Mutating a minibinder against RfaY

The target is the Helicobacter lipopolysaccharide core heptose(II) kinase RfaY, possibly a single domain of it.

Target sequence: IEGECISNIILNDEIKTKIKAKVEELHRHNMVMGDIQTSNFILSHGEIRIIDCSGKYPNAYRKAEDRFNLWNRLGIAPTTTDFYCFLVSYEKFLKQQIRLLKRKILYKINPLHLAK

Starting binder: DRDRDRERNAQRYVRFHLALKVIQRNASRLSISDLFDIGLILFLAAYGAVKSSDRERRQRIVDRAIEEIRKHAKGFSDEVFDEIVALLRKMAQ

Modelled complex:
């Protein structure tokens, strides 16, 4: 088979290394992927190909988001980190706490929430 | 060696991310206020460790963070707290 989506395969260390290298190549060419998930990579003849890239303007924060998602979604540890990597992880954590707080407030002010 | 320093900082980042996940998995055990405080302490400790070239300074930063996190983590089991501590101590190395 010429190409197989990596969502259909088990990601070993060799494949993970190739995925990481491909995303790093994008970043060196001042591009960002944006939607890091297994469905956006194809393994073809031992090479990793990216199906879809973001059209968003690249910057250090968005490159750090790609690295966060590689780790968070695919278990691919970054080789290079910077302040923005830490900031992205912290921001995602804060957003989750804010989401929980909004949920708690909505529950308290909604007198019609019914136990069913 | 610059490559080795980059690797160590990448490992510190992974430990930071893992610690945040441990906290999130157990978030129901703490108040929102304690979650905010622990997250901030952890972020400052992790970044402080990255910015510190001296192992003794990194250890002091991490030890201080452990003490402060303990004050806000009383809802965590000992096992959960110990997991966070182990991740923090790895950041000092």
């Amino acid at each position: 088979i010429e190409g197989e989506c990596i969502s259909n395969i088990i990601l070993n260390d060799e494949i993970k290394t190739k995925i990481k290298a491909k995303v790093e190549e994008l970043h060196r060419h001042n591009m960002v992927m944006g939607d890091i998930q297994t469905s956006n990579f194809i393994l073809s003849h031992g090479e990793i190909r990216i199906i879809d890239c973001s059209g968003k303007y690249p910057n250090a924060y968005r490159k750090a988001e790609d690295r966060f998602n590689l780790w968070n979604r695919l278990g691919i540890a970054p080789t290079t980190t910077d302040f923005y990597c830490f900031l992205v992880s912290y921001e995602k954590f804060l957003k989750q706490q804010i989401r929980l707080l909004k949920r708690k407030i909505l529950y308290k002010i909604n007198p019609l929430h019914l136990a069913k | 060696d610059r490559d080795r320093d980059r690797e160590r900082n990448a490992q510190r980042y992974v430990r930071f991310h893992l610690a945040l996940k441990v906290i999130q998995r157990n978030a129901s055990r703490l108040s929102i206020s304690d979650l905010f405080d622990i997250g901030l302490i952890l972020f400052l400790a992790a970044y402080g460790a990255v910015k510190s070239s001296d192992r003794e300074r990194r250890q002091r930063i991490v030890d201080r963070a452990i003490e402060e996190i303990r004050k806000h983590a009383k809802g965590f089991s000992d096992e959960v707290f110990d997991e966070i501590v182990a991740l923090l101590r790895k950041m000092a190395q």

All structures and binding effects here are computed rather than measured, and they may be mistaken.

Step 1. What do Phe16→Leu and Ala46→Met do to the starting binder, our first template?

Prediction: The variant ranks far worse and cannot be placed reliably on the target. In the template, Phe16 on helix 1 and Ala46 on helix 2 both touch target Phe86, and Phe16 also meets target Ser89. Losing the ring or crowding Phe86 with methionine could be responsible.

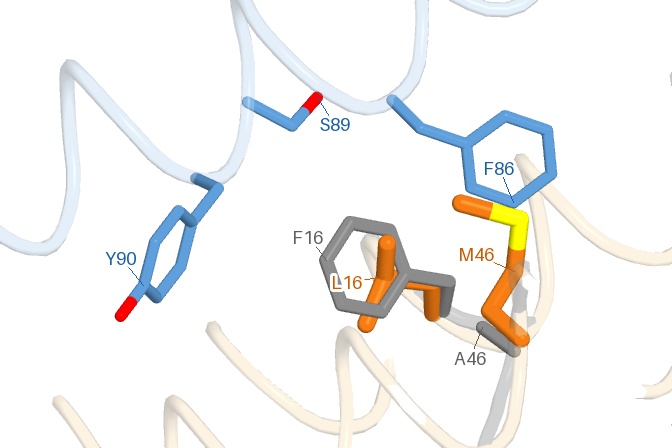
Phe16→Leu and Ala46→Met overlaid on the template's pose near target Phe86 and Ser89, with old side chains gray, new ones orange and target residues blue. Only one of the repeated predictions is pictured each time, with dashes for its possible hydrogen bonds; the discussion ignores those that don't recur across predictions.

Step 2. How does the binder fare with His17→Ser and Leu20→Ala in helix 1?

Prediction: It is far less likely to bind, by the model, and has no dependable pose. His17 lay against target Phe68 and Trp71 and hydrogen-bonded to Asn72, while Leu20 covered target Ser89 and Phe93. Shortening both probably strips away too much contact.

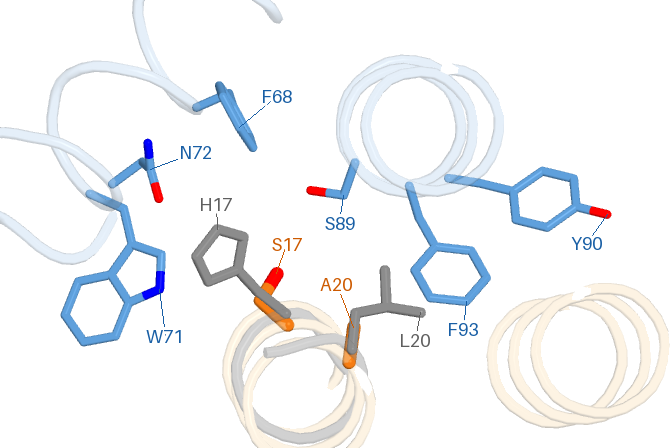
His17→Ser and Leu20→Ala overlaid on the template's pose near target Phe68, Trp71, Asn72 and Phe93.

Step 3. What follows from Gln24→Ser in helix 1 and Phe36→Val in helix 2?

Prediction: The pair ranks better and becomes the template. Ser24 gives up contact with target Gln96 but keeps the hydrogen bond to Gln97. Val36 leaves Gln97 for target Leu94 and makes a backbone hydrogen bond with Tyr90. Binder Ile32 now reaches target Gln97, and binder Phe43 reaches Leu87. Smaller side chains may let helix 2 settle closer, though neither mutation can be credited alone.

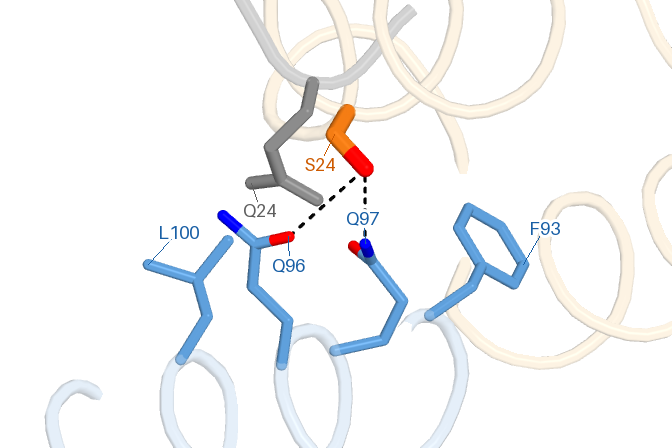
Gln24→Ser beside target Gln96 and Gln97.

Step 4. What about Tyr13→Phe with His17→Ile, both in helix 1?

Prediction: This variant comes out far behind in the prediction, with an uncertain placement. Tyr13 lay among target Pro78, Thr81, Cys85 and Phe86 and hydrogen-bonded to Ser89. Phenylalanine lacks the hydroxyl for that bond, and isoleucine removes His17's polar ring from beside target Phe68, Trp71 and Asn72. Either loss could matter.

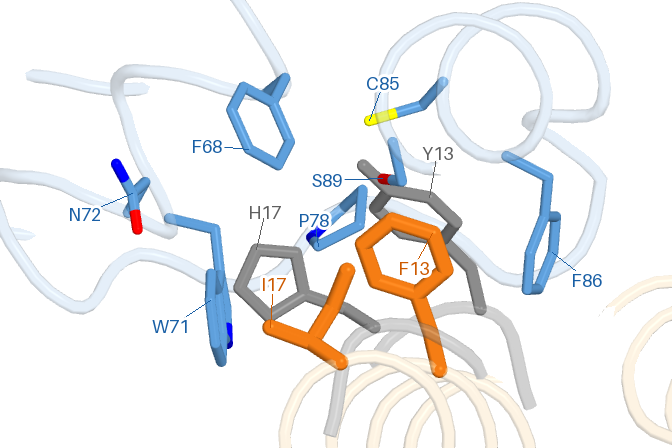
Tyr13→Phe and His17→Ile near target Trp71, Phe86 and Ser89.

Step 5. What is the effect of Ala10→Val in helix 1?

Prediction: The binder is predicted to bind more tightly, and this becomes the template. Alanine only grazed the target loop, whereas valine rests against Pro78, Thr79, Thr80 and Thr81, probably filling a gap. Binder Tyr13 gains target Trp71, and binder His17 trades its contact with Asn72 for a hydrogen bond to Ser89.

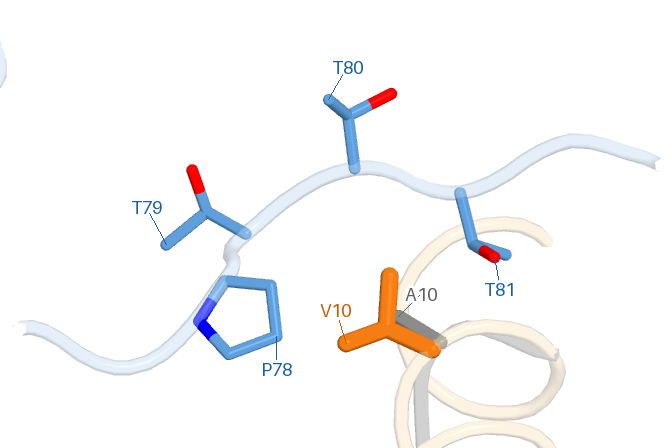
Ala10→Val at the target loop from Pro78 to Thr81, with the old binder overlaid on the new pose.

Step 6. How does Leu40→Phe in helix 2 compare?

Prediction: It ranks about the same, so the template stays. Either side chain meets target Tyr90, but binder Phe43 loses target Leu87 and Tyr90. The larger ring seems to bring no net benefit.

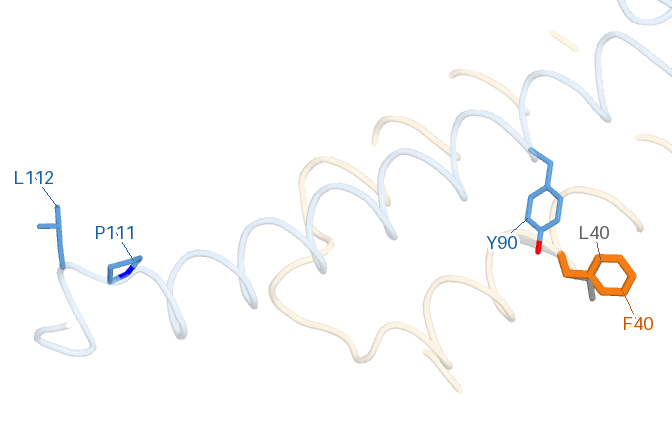
Leu40→Phe beside target Tyr90.

Step 7. What happens with Leu35→Ala in helix 2?

Prediction: Modelled binding hardly changes, and the template is kept. Leucine leaned on target Gln97, while alanine only brushes Gln97 and Phe93. Binder Leu40 also loses target Tyr90. Leucine's bulk at position 35 appears dispensable.

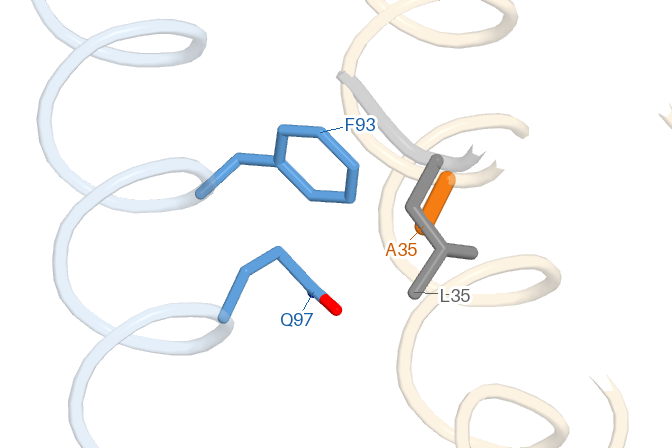
Leu35→Ala near target Phe93 and Gln97.

Step 8. How do Ser24→Asp and, in helix 2, Phe43→Met perform together?

Prediction: The variant is predicted to bind more weakly and is dropped. Asp24 retains the hydrogen bond to target Gln97 but brings a charge against hydrophobic Phe93. Met43 keeps target Phe86, Leu87 and Tyr90 but loses Phe83. Binder Val10 and Tyr13 also shed some contact. The cost cannot be assigned to one mutation.

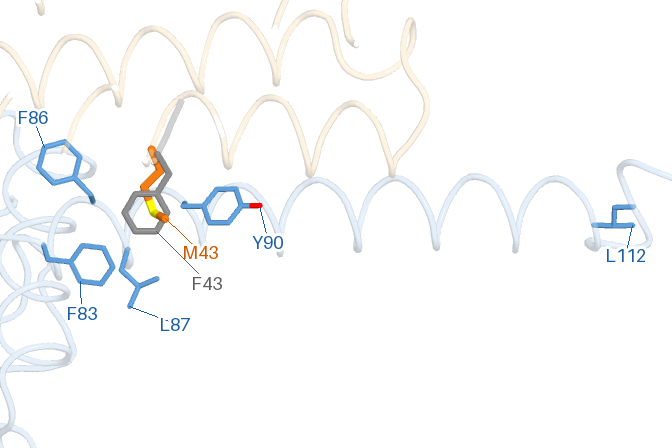
Phe43→Met among target Phe83, Phe86, Leu87 and Tyr90.

Step 9. What does Tyr47→Phe in helix 2 do?

Prediction: The two designs rank about level, leaving the template in place. Both rings contact target Phe83 and Phe86, so the hydroxyl seems unnecessary here.

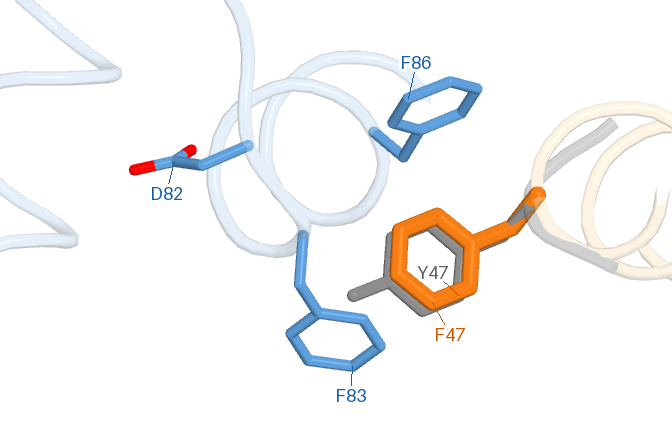
Tyr47→Phe beside target Phe83 and Phe86.

Step 10. What results from Tyr13→Arg?

Prediction: The binder is predicted to bind far worse. Arginine still hydrogen-bonds to target Ser89 and adds a bond to the Cys85 backbone, but it loses Trp71, Pro78 and Thr81. The hydrogen bonds from binder His17 to target Ser89 and from binder Lys21 to target Asn72 also go. A flexible, charged chain apparently cannot replace the ring in this largely nonpolar pocket.

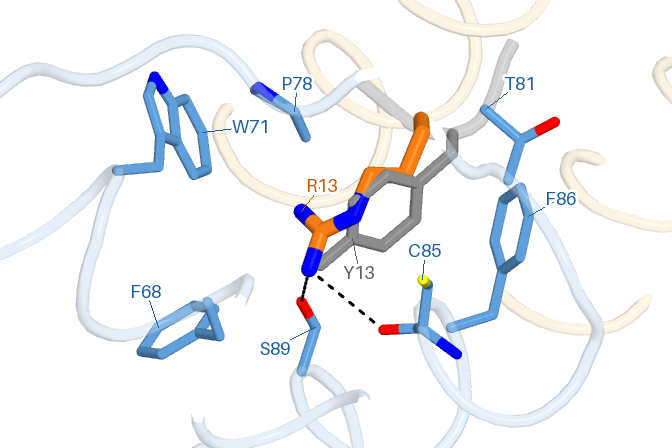
Tyr13→Arg among target Trp71, Pro78, Cys85 and Ser89.

Step 11. How does the binder respond to Leu35→Phe?

Prediction: It ranks worse and is set aside. The ring adds target Phe93 to the existing Gln97 contact, but binder Ser24 loses its hydrogen bond to Gln97 and binder Ile32 loses touch with it too. Since alanine was tolerated, excess bulk probably disturbs these neighbors.

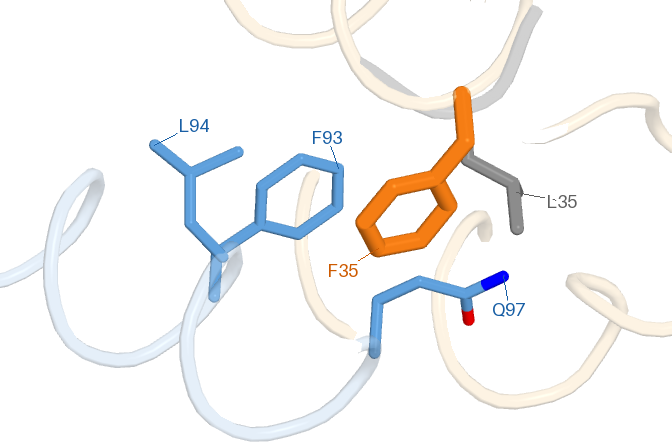
Leu35→Phe near target Phe93 and Gln97.

Step 12. What comes of Val14→Leu in helix 1 with Leu40→Tyr?

Prediction: Expected binding is much the same, and the template stands. Position 14 still meets target Trp71, and position 40 target Tyr90. Binder Arg6 gains target Thr80 and binder His17 regains Asn72, perhaps offsetting contact lost by binder Val10 and Tyr13.

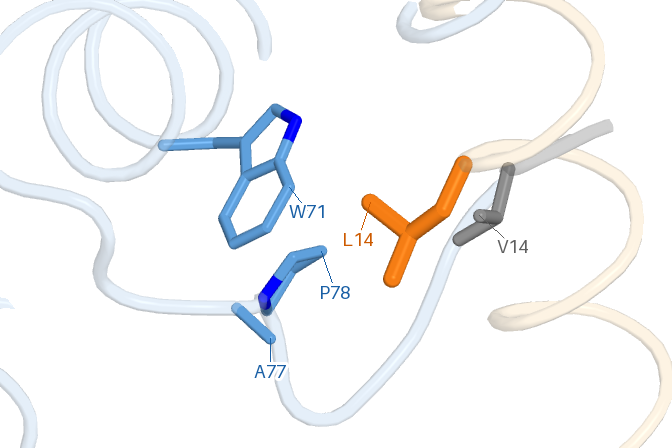
Val14→Leu beside target Trp71.

Step 13. What if Phe43→Met is paired with Val36→Ile?

Prediction: The ranking is essentially unchanged, as is the template. Ile36 preserves valine's contact with target Leu94 and the backbone bond with Tyr90, while Met43 again loses target Phe83. Methionine's acceptance here suggests, without proving, that Asp24 was the liability in step 8.

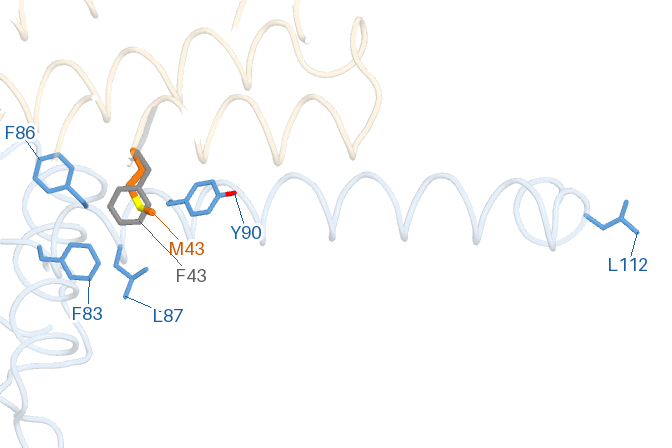
Phe43→Met among target Phe83, Phe86, Leu87 and Tyr90.

Step 14. Where do Val14→Ile and Phe16→Val leave the binder?

Prediction: It comes out roughly even, so the template remains. Ile14 keeps target Trp71 and Val16 keeps Phe86. The surrounding contacts shift as in step 12, and binder Leu35 gains target Phe93. Position 16 seems not to need a ring, which casts suspicion on Met46 in step 1, although that template was different.

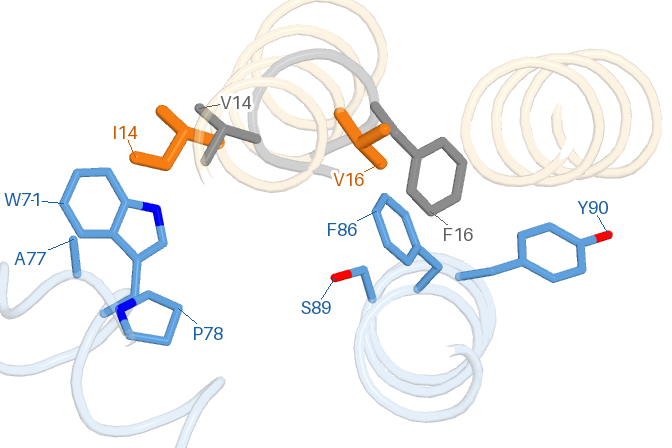
Val14→Ile and Phe16→Val near target Trp71 and Phe86.

Step 15. What do Leu35→Glu and Leu40→Asp do?

Prediction: Binding is far less likely, by the model, and no trustworthy pose emerges. The leucines lay against target Gln97 and Tyr90, respectively. Both positions accepted some uncharged replacements, so the likely problem is placing negative charges on a mostly hydrophobic surface.

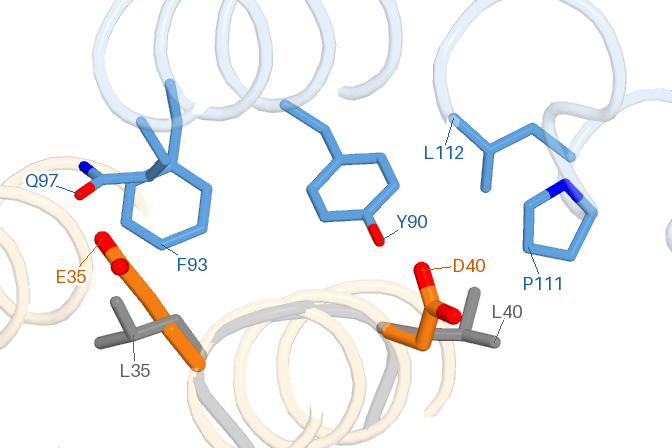
Leu35→Glu and Leu40→Asp overlaid on the template's pose near target Tyr90, Phe93 and Gln97.

Step 16. How does Tyr13→Leu fare alongside Ile32→Asp in helix 2?

Prediction: The pair ranks far worse, with no reliable placement. Leucine lacks both tyrosine's ring and its means of hydrogen-bonding to target Ser89, while aspartate puts a charge where Ile32 touched target Gln97. The loss of tyrosine is a plausible cause given step 10, but aspartate may contribute.

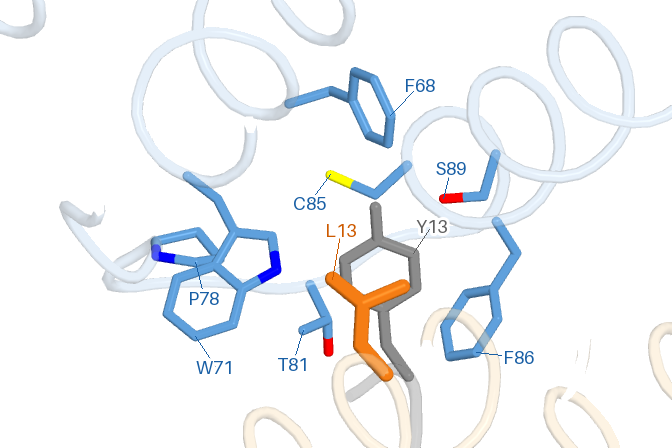
Tyr13→Leu among target Trp71, Pro78, Phe86 and Ser89.

The best design overall is the template from step 5, carrying Ala10→Val, Gln24→Ser and Phe36→Val. It ranks far better than the starting binder, and its interface is modelled with confidence.

Final binder: DRDRDRERNVQRYVRFHLALKVISRNASRLSISDLVDIGLILFLAAYGAVKSSDRERRQRIVDRAIEEIRKHAKGFSDEVFDEIVALLRKMAQ

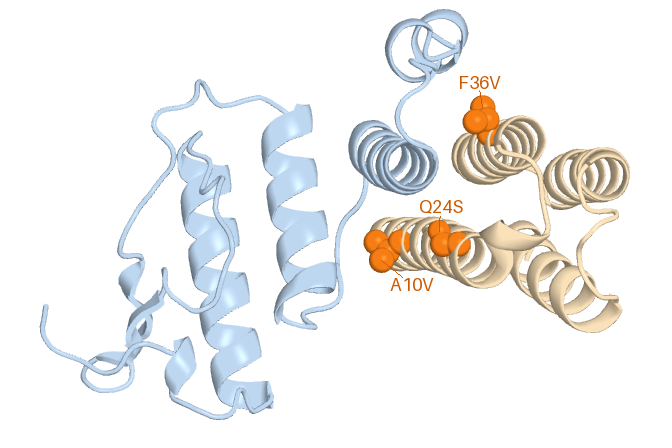
The whole final complex, with the target pale blue, the binder pale orange and side chains that differ from the start as orange spheres.

For this target, the predictions favor a mainly hydrophobic binder face with a few well-placed hydrogen bonds. On binder helix 1, they favor valine at 10 against the target's Pro78 to Thr81 loop, and tyrosine at 13, spanning Trp71 to Phe86 and bonding to Ser89. Every variant lacking Tyr13 ranks far worse. Binder His17 and Leu20 are worth keeping, although they were changed only in pairs of mutations. Serine at 24, bonding to target Gln97, is favored together with valine at 36, beside target Tyr90 and Leu94.

The predictions allow more freedom at binder positions 14, 16, 40, 43 and 47, where the hydrophobic or aromatic replacements that were tolerated still cover target Trp71, Phe86 and Tyr90. They argue against arginine at 13 and a bulky ring at 35. On the weaker evidence of paired mutations, they also discourage methionine at 46 and acidic side chains at 24, 32, 35 and 40.